# Varying a minibinder against ATP synthase subunit delta

The surface this binder covers on ATP synthase subunit delta from Bacteroidota is mostly helical. It has two hydrophobic patches, rich in leucine and alanine, with lysines, arginines and a few acidic side chains around them.

Target sequence: MNNPRLSIRYAQALLDLSVERGEVEAARKDMELLLRVCNENAGLKQMLSSPVINADKKISVMRALFSEKISKLSMAFINLIIRKRRESLLYQIAGKFGELYLEYKNIKTARITSAVPLQEEVRSELVSLLEEQTGSQIRLTEVVDAEIIGGLIVKIENSLFDDSIRKKLQNLRKEFSVNVYTREI

Starting binder, 66 residues: GLPDLKGMSMSEQVRTVFYYYFVKGAEPPYDYYDEDSEDDDDLIDDPDNPYGVDIIKRLIRRELAQ

Computed backbone of the complex, before any changes:
Amino acid sequence: MNNPRLSIRYAQALLDLSVERGEVEAARKDMELLLRVCNENAGLKQMLSSPVINADKKISVMRALFSEKISKLSMAFINLIIRKRRESLLYQIAGKFGELYLEYKNIKTARITSAVPLQEEVRSELVSLLEEQTGSQIRLTEVVDAEIIGGLIVKIENSLFDDSIRKKLQNLRKEFSVNVYTREI
Amino acid sequence: GLPDLKGMSMSEQVRTVFYYYFVKGAEPPYDYYDEDSEDDDDLIDDPDNPYGVDIIKRLIRRELAQ
């Protein structure tokens, strides 16, 4: 069946249960740790995807690596997924948890590409403008690319900008040239 | 048994645990057989079932109790 939907259901279940138990921040940290260890150790992802390694051995490996580092809730979640033989989705599930966590916290990510590093004053004004426009808390990622034309590119997830935000960004242009790029999806 | 992993980087821990279980061939105790999971899988997989998330939550709680 559809793996993206199943990954979302597992991730949503962990989020809902962690909220009920007051453990949402621990679950977030645990899922981020899982992603990081998988990214840094391709053999772990390969083990999780192997059809020839039995579930009890996969559980033993995951307990040995994580049981002293993550909450009991997160460890139980991993164990369940392995018992259901859905562990090949575990990386995707952890990623989806991160996305659902941000929605739960009303946080949107914004990426700013500029020819030179932003002055802190400009950065603060931009964050305030984006927070006003979106009604969300903004987590800003800066990328410096000396080859860009126009001095500044702003990309926020799937948020739509209106003409008033464009005018405010143009008012900052004396410090940088600003191209606002957004895409409705 | 499995060496103490404290003080190792995560990559060292992964290699150590993999060596123990896959090169030395350590066999964990066989886990219990969960006969209920197949019925729940159909309900979890059904995109029109509004209770799929709640079923997973119940299963997580059961795992915690073990």
């Amino acid at each position: 069946m559809n793996n993206p939907r199943l990954s979302i259901r597992y991730a949503q279940a962990l989020l809902d249960l962690s909220v009920e138990r007051g453990e949402v921040e621990a679950a977030r940290k645990d899922m981020e740790l899982l992603l990081r260890v998988c990214n840094e150790n391709a053999g772990l992802k390969q083990m999780l995807s192997s059809p020839v390694i039995n579930a009890d051995k996969k559980i033993s490996v995951m307990r040995a690596l994580f049981s002293e580092k993550i909450s009991k809730l997160s460890m139980a979640f991993i164990n369940l997924i392995i018992r259901k033989r859905r562990e090949s989705l575990l990386y995707q599930i952890a990623g989806k948890f991160g996305e659902l966590y941000l929605e739960y916290k009303n946080i949107k990510t914004a990426r700013i590409t500029s020819a030179v590093p932003l002055q802190e004053e400009v950065r603060s004004e931009l964050v305030s403008l984006l927070e006003e426009q979106t009604g969300s808390q903004i987590r800003l990622t800066e990328v410096v690319d000396a080859e860009i034309i126009g001095g500044l590119i702003v990309k926020i997830e799937n948020s739509l900008f209106d003409d008033s935000i464009r005018k405010k960004l143009q008012n900052l242009r004396k410090e940088f040239s600003v191209n606002v790029y957004t895409r409705e999806i | 048994g499995l060496p103490d992993l404290k003080g190792m980087s995560m990559s060292e821990q992964v290699r150590t645990v993999f060596y123990y279980y896959f090169v030395k061939g350590a066999e964990p105790p066989y886990d219990y057989y969960d006969e209920d999971s197949e019925d729940d899988d159909d309900l979890i997989d059904d995109p029109d079932n509004p209770y799929g998330v709640d079923i997973i939550k119940r299963l997580i709680r059961r795992e915690l109790a073990q």

The binder's first helix covers the patch around target V61 and L65, and its third covers the patch around target A13, L17 and F77. Between them, an acidic stretch containing the short second helix meets target R9, K84 and R86.

All structures and effects here are computed rather than measured, with each outcome drawn from a comparison of predicted interfaces. Each round starts from the best design so far and is judged against it.

## Round 1: F18I, Y21K and L59P

Together, F18I, Y21K and L59P are predicted to impair binding severely. In the starting binder, F18 and Y21 of the first helix cover target residues including L44, M47 and V61, while L59 of the third helix touches target L80. The variant cannot be placed reliably, so its contacts are unknown. Losing two aromatic rings and putting proline in a helix could each do harm, but their effects cannot be separated. The mutations are dropped.

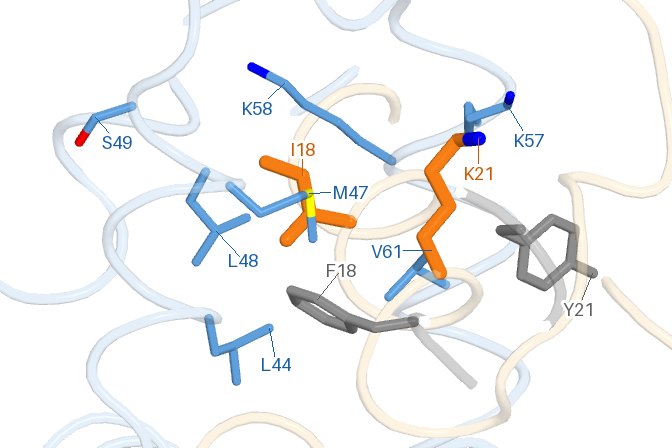
F18I and Y21K laid onto the earlier pose near target L44, M47, K57 and V61, with old side chains gray, new ones orange and target residues blue. Dashes in these pictures mark polar contacts in a single prediction; the text goes by what most predictions agree on, which may be fewer bonds.

## Round 2: A26G

The loop mutation A26G leaves predicted binding about the same. Alanine only grazes target K57, whereas glycine makes a backbone hydrogen bond to it, and binder Y32 gains contacts with target I59, R63 and R83. Binder P28 slips off target K57. The rearrangement brings no clear benefit, so alanine stays.

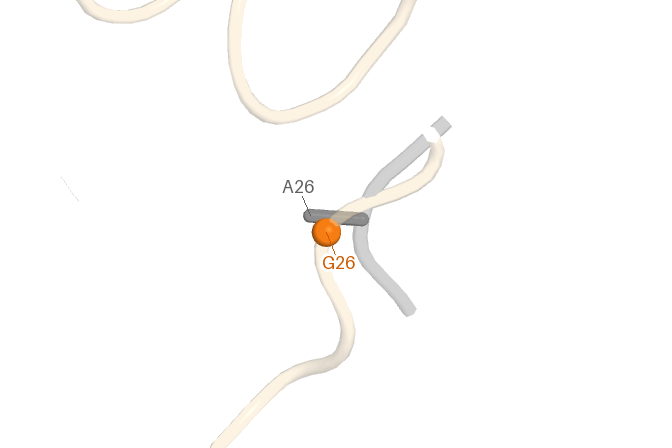
A26G, with no target residue close enough to be drawn.

## Round 3: Y21N

Y21N is predicted to impair binding. Tyrosine lies against target K57, S60 and V61. Asparagine keeps the backbone hydrogen bond to K57 and adds another hydrogen bond there, but loses S60, and binder P28 parts from target D56 and K57. The ring's broad surface probably offers more than the new polar contact does, and tyrosine is retained.

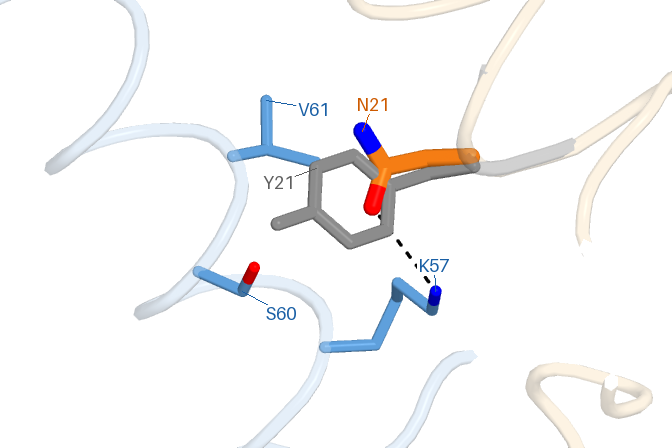
Y21N beside target K57, S60 and V61.

## Round 4: L59Y

With L59Y in the third helix, predicted binding holds steady. Tyrosine preserves leucine's contact with target L80 and also reaches target K84. There seems to be room for a larger side chain but no reward for it, so the mutation is not kept.

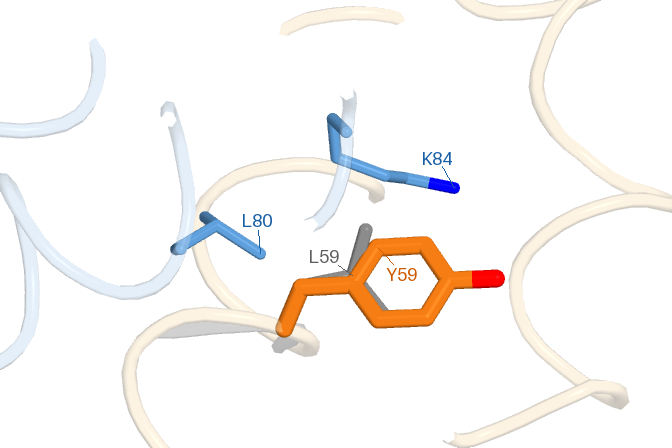
L59Y with target L80 and K84.

## Round 5: F22D

F22D makes little difference to predicted binding. In the first helix, phenylalanine rests on target M47, I53, K57 and V61, while aspartate offers just a backbone hydrogen bond to K57. Binder V23 picks up target M47, which may partly compensate.

Binder P28 loses the same contacts as in round 3, suggesting that their loss alone does not explain that setback. The starting binder remains the best design so far.

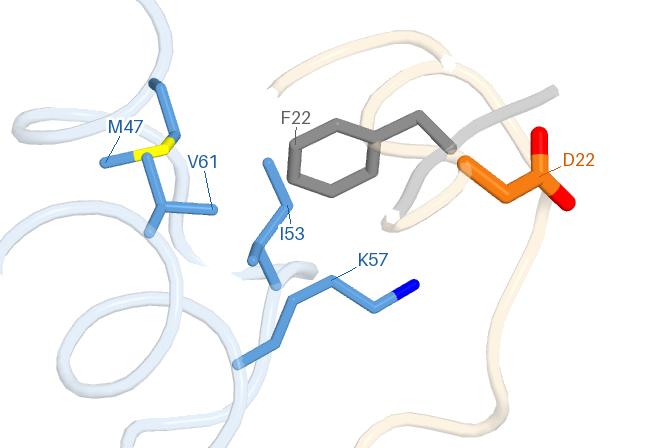
F22D among target M47, I53, K57 and V61.

## Round 6: N49S

N49S, in the loop before the third helix, is predicted to improve binding. Both asparagine and serine make a backbone hydrogen bond to target R9, so the contacts do not explain the gain. Serine may simply suit the loop's shape better. It is carried forward.

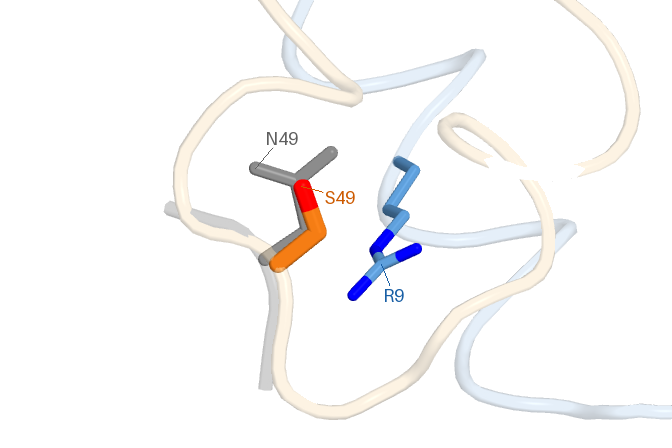
N49S next to target R9.

## Round 7: D36E

Predicted binding is essentially unchanged by D36E. This loop aspartate has no consistent partner at this stage, and the longer glutamate, with the same charge, only brushes target K84. Aspartate stays.

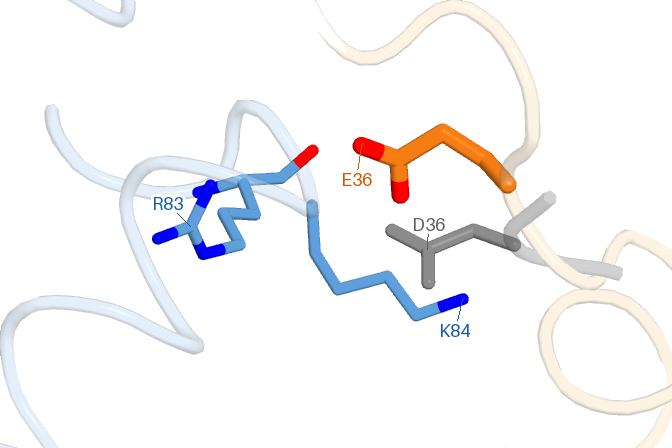
D36E near target R83 and K84.

## Round 8: D45E

D45E, in the second helix, has no clear effect on predicted binding. Either acid forms a salt bridge with target R86, and glutamate also touches target L6. The charge pairing appears to tolerate both lengths, and the mutation is set aside.

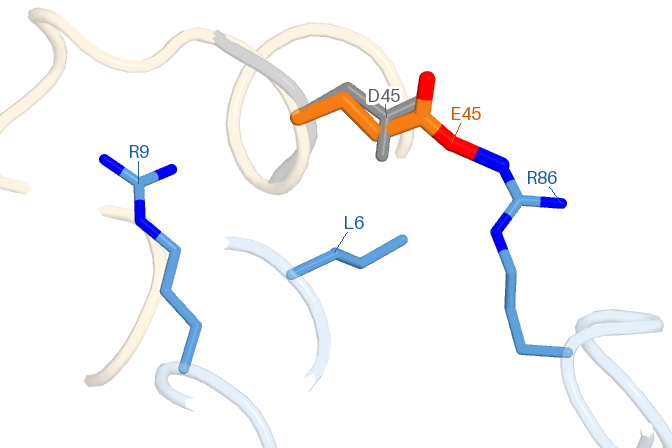
D45E with target L6, R9 and R86.

## Round 9: D31Y

The loop mutation D31Y is predicted to improve binding. Aspartate puts a negative charge close to another on target D56. Tyrosine instead settles against target D56, I59 and R63 and hydrogen bonds to target S60. Relief of repulsion and added packing probably both help, even though binder I44 loses touch with target Y10. D31Y joins N49S in the best design so far.

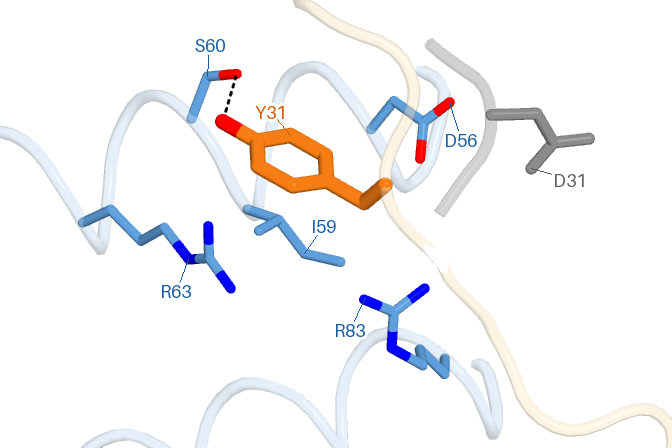
D31Y with target D56, I59, S60, R63 and R83, the old binder laid onto the new pose.

## Round 10: D34E, D42R and D45E

Combining D34E, D42R and D45E is predicted to improve binding. Binder positions 34, in the loop, and 42, in the second helix, have no lasting target contact before or after, and position 45 keeps its salt bridge to target R86. Nearby, binder I44 regains target Y10, and binder P47 makes a backbone hydrogen bond to target R9.

The acidic stretch may be settling into a better shape. D45E alone was neutral in an earlier background, and no single mutation can take the credit here. All three are carried forward.

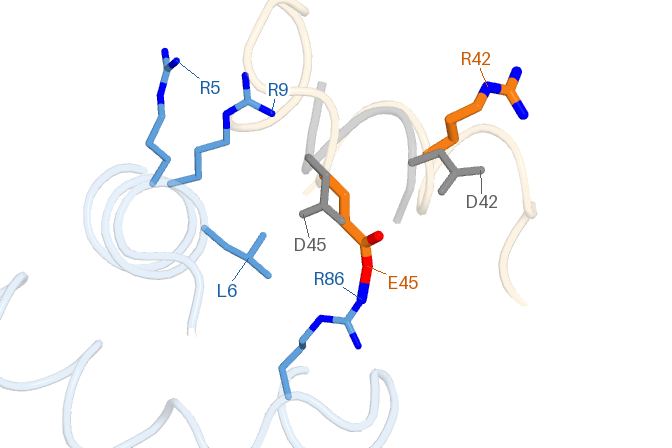
D45E and D42R with target R5, L6, R9 and R86.

## Round 11: V17M, Y31R and E63H

The set of V17M, Y31R and E63H is predicted to impair binding sharply. In the first helix, valine fits against target V61, A64 and L65, but methionine touches only A64. Arginine at binder position 31 gives up tyrosine's packing and hydrogen bond and scarcely reaches target D56. In the third helix, histidine still touches target R83 but lacks glutamate's salt bridge to it. Any of these losses could contribute, and none of the mutations is kept.

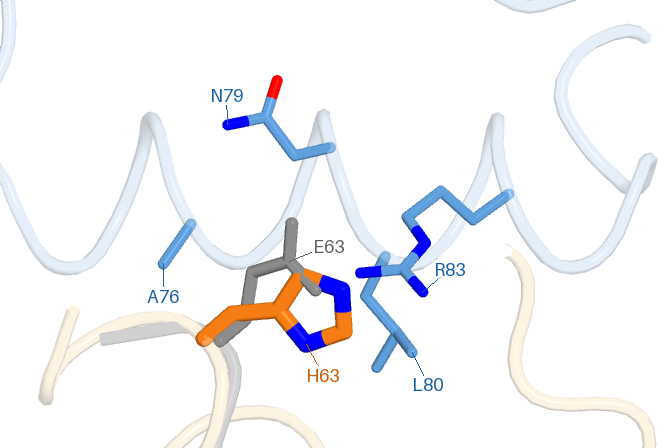
E63H beside target A76, N79, L80 and R83.

## Round 12: I44W

I44W, in the second helix, is predicted to impair binding. Tryptophan keeps isoleucine's backbone hydrogen bond to target R9 and its packing on target Y10, and adds target K84. Binder D48 also gains a salt bridge with target R5, but binder L43 loses its backbone hydrogen bond to R9. The bulky ring may disturb how the backbone wraps around that arginine. Isoleucine stays.

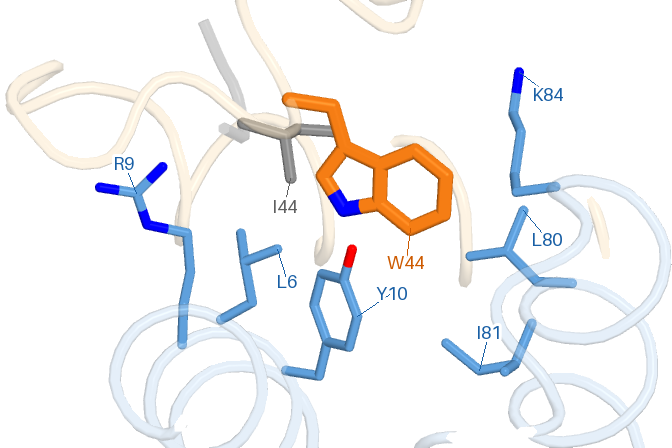
I44W among target L6, R9, Y10, L80, I81 and K84.

## Round 13: V53D

V53D leaves predicted binding roughly where it was. In the third helix, valine lies against target R9, Q12 and A13. Aspartate trades that packing for a salt bridge with R9, while coming close to the negative charge of target D16. Gains and costs plausibly cancel, and valine is retained.

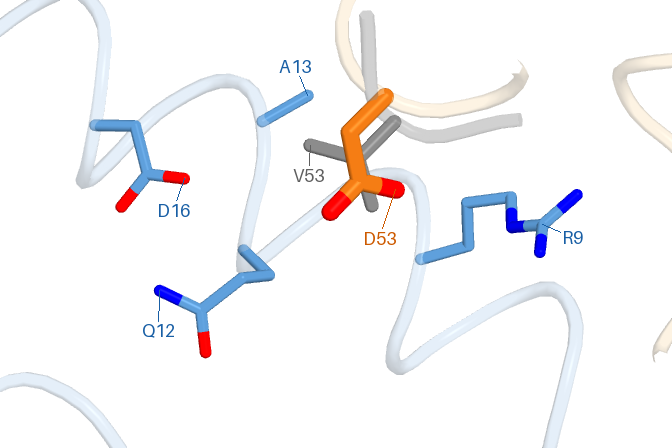
V53D with target R9, Q12, A13 and D16.

## Round 14: D36Y

D36Y is predicted to have little effect on binding. In the best design so far, this loop aspartate now forms a salt bridge with target K84, and tyrosine leans on the same lysine instead. One interaction seems about as useful as the other, so aspartate remains.

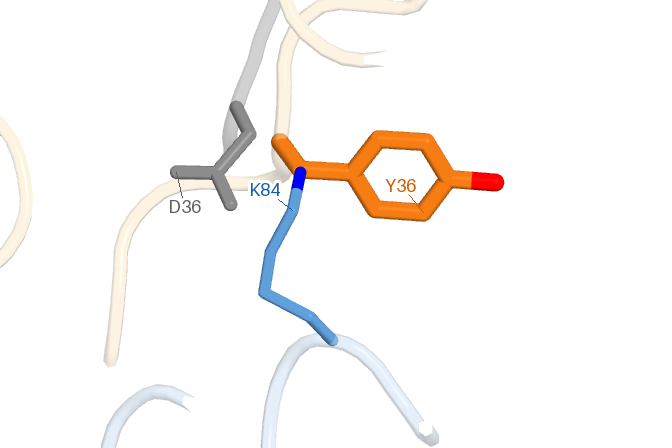
D36Y next to target K84.

## Round 15: R62K

Predicted binding hardly moves with R62K. Neither side chain at this third-helix position holds a steady contact with the target, and the charge is preserved. Contacts shift elsewhere, with binder D36 gaining target R83 and binder P47 losing target R5 and R9, to no clear net effect. The mutation is not kept.

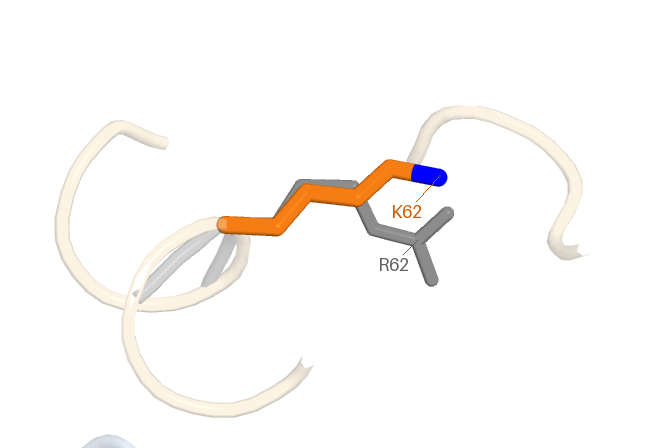
R62K, with no target residue near enough to be shown.

## The final design

The best design overall comes from round 10 and carries D31Y, D34E, D42R, D45E and N49S. It is predicted to bind far better than the start, and its interface is modelled with confidence.

Final sequence: GLPDLKGMSMSEQVRTVFYYYFVKGAEPPYYYYEEDSEDDDRLIEDPDSPYGVDIIKRLIRRELAQ

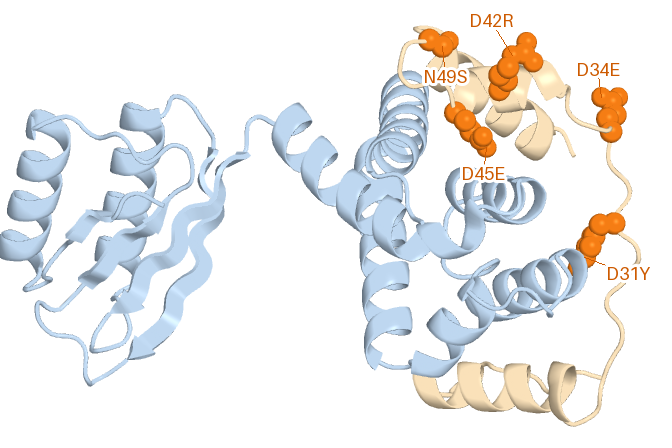
The whole final complex, with the target pale blue, the binder pale orange and side chains that differ from the start as orange spheres.

## What this target wants from a binder

The predictions favor hydrophobic cover on both patches. Binder V14, V17, F18 and Y21 cover the area around target V61 and L65, with the most direct evidence for an aromatic ring at 21. Binder I56, I60 and L64 cover the other patch, flanked by salt bridges from binder K57 and R61 to target E20 and from binder E63 to target R83. These third-helix roles rest mainly on modelled contacts, since none is tested alone.

Between those helices, the predictions favor tyrosine at binder position 31, serine at 49, isoleucine at 44 and an acid at 45 facing target R86, with the backbone hydrogen bonding to target R9. Binder E34, R42 and E45 are favored as a group. Binder positions 22, 26, 36, 53 and 62 tolerate the replacements tried, and 59 accepts tyrosine.

The predictions argue against aspartate at binder position 31 beside target D56, asparagine at 21 and tryptophan at 44. They most strongly disfavor combinations that strip packing from the first helix while also putting proline in the third or removing its salt bridge to target R83.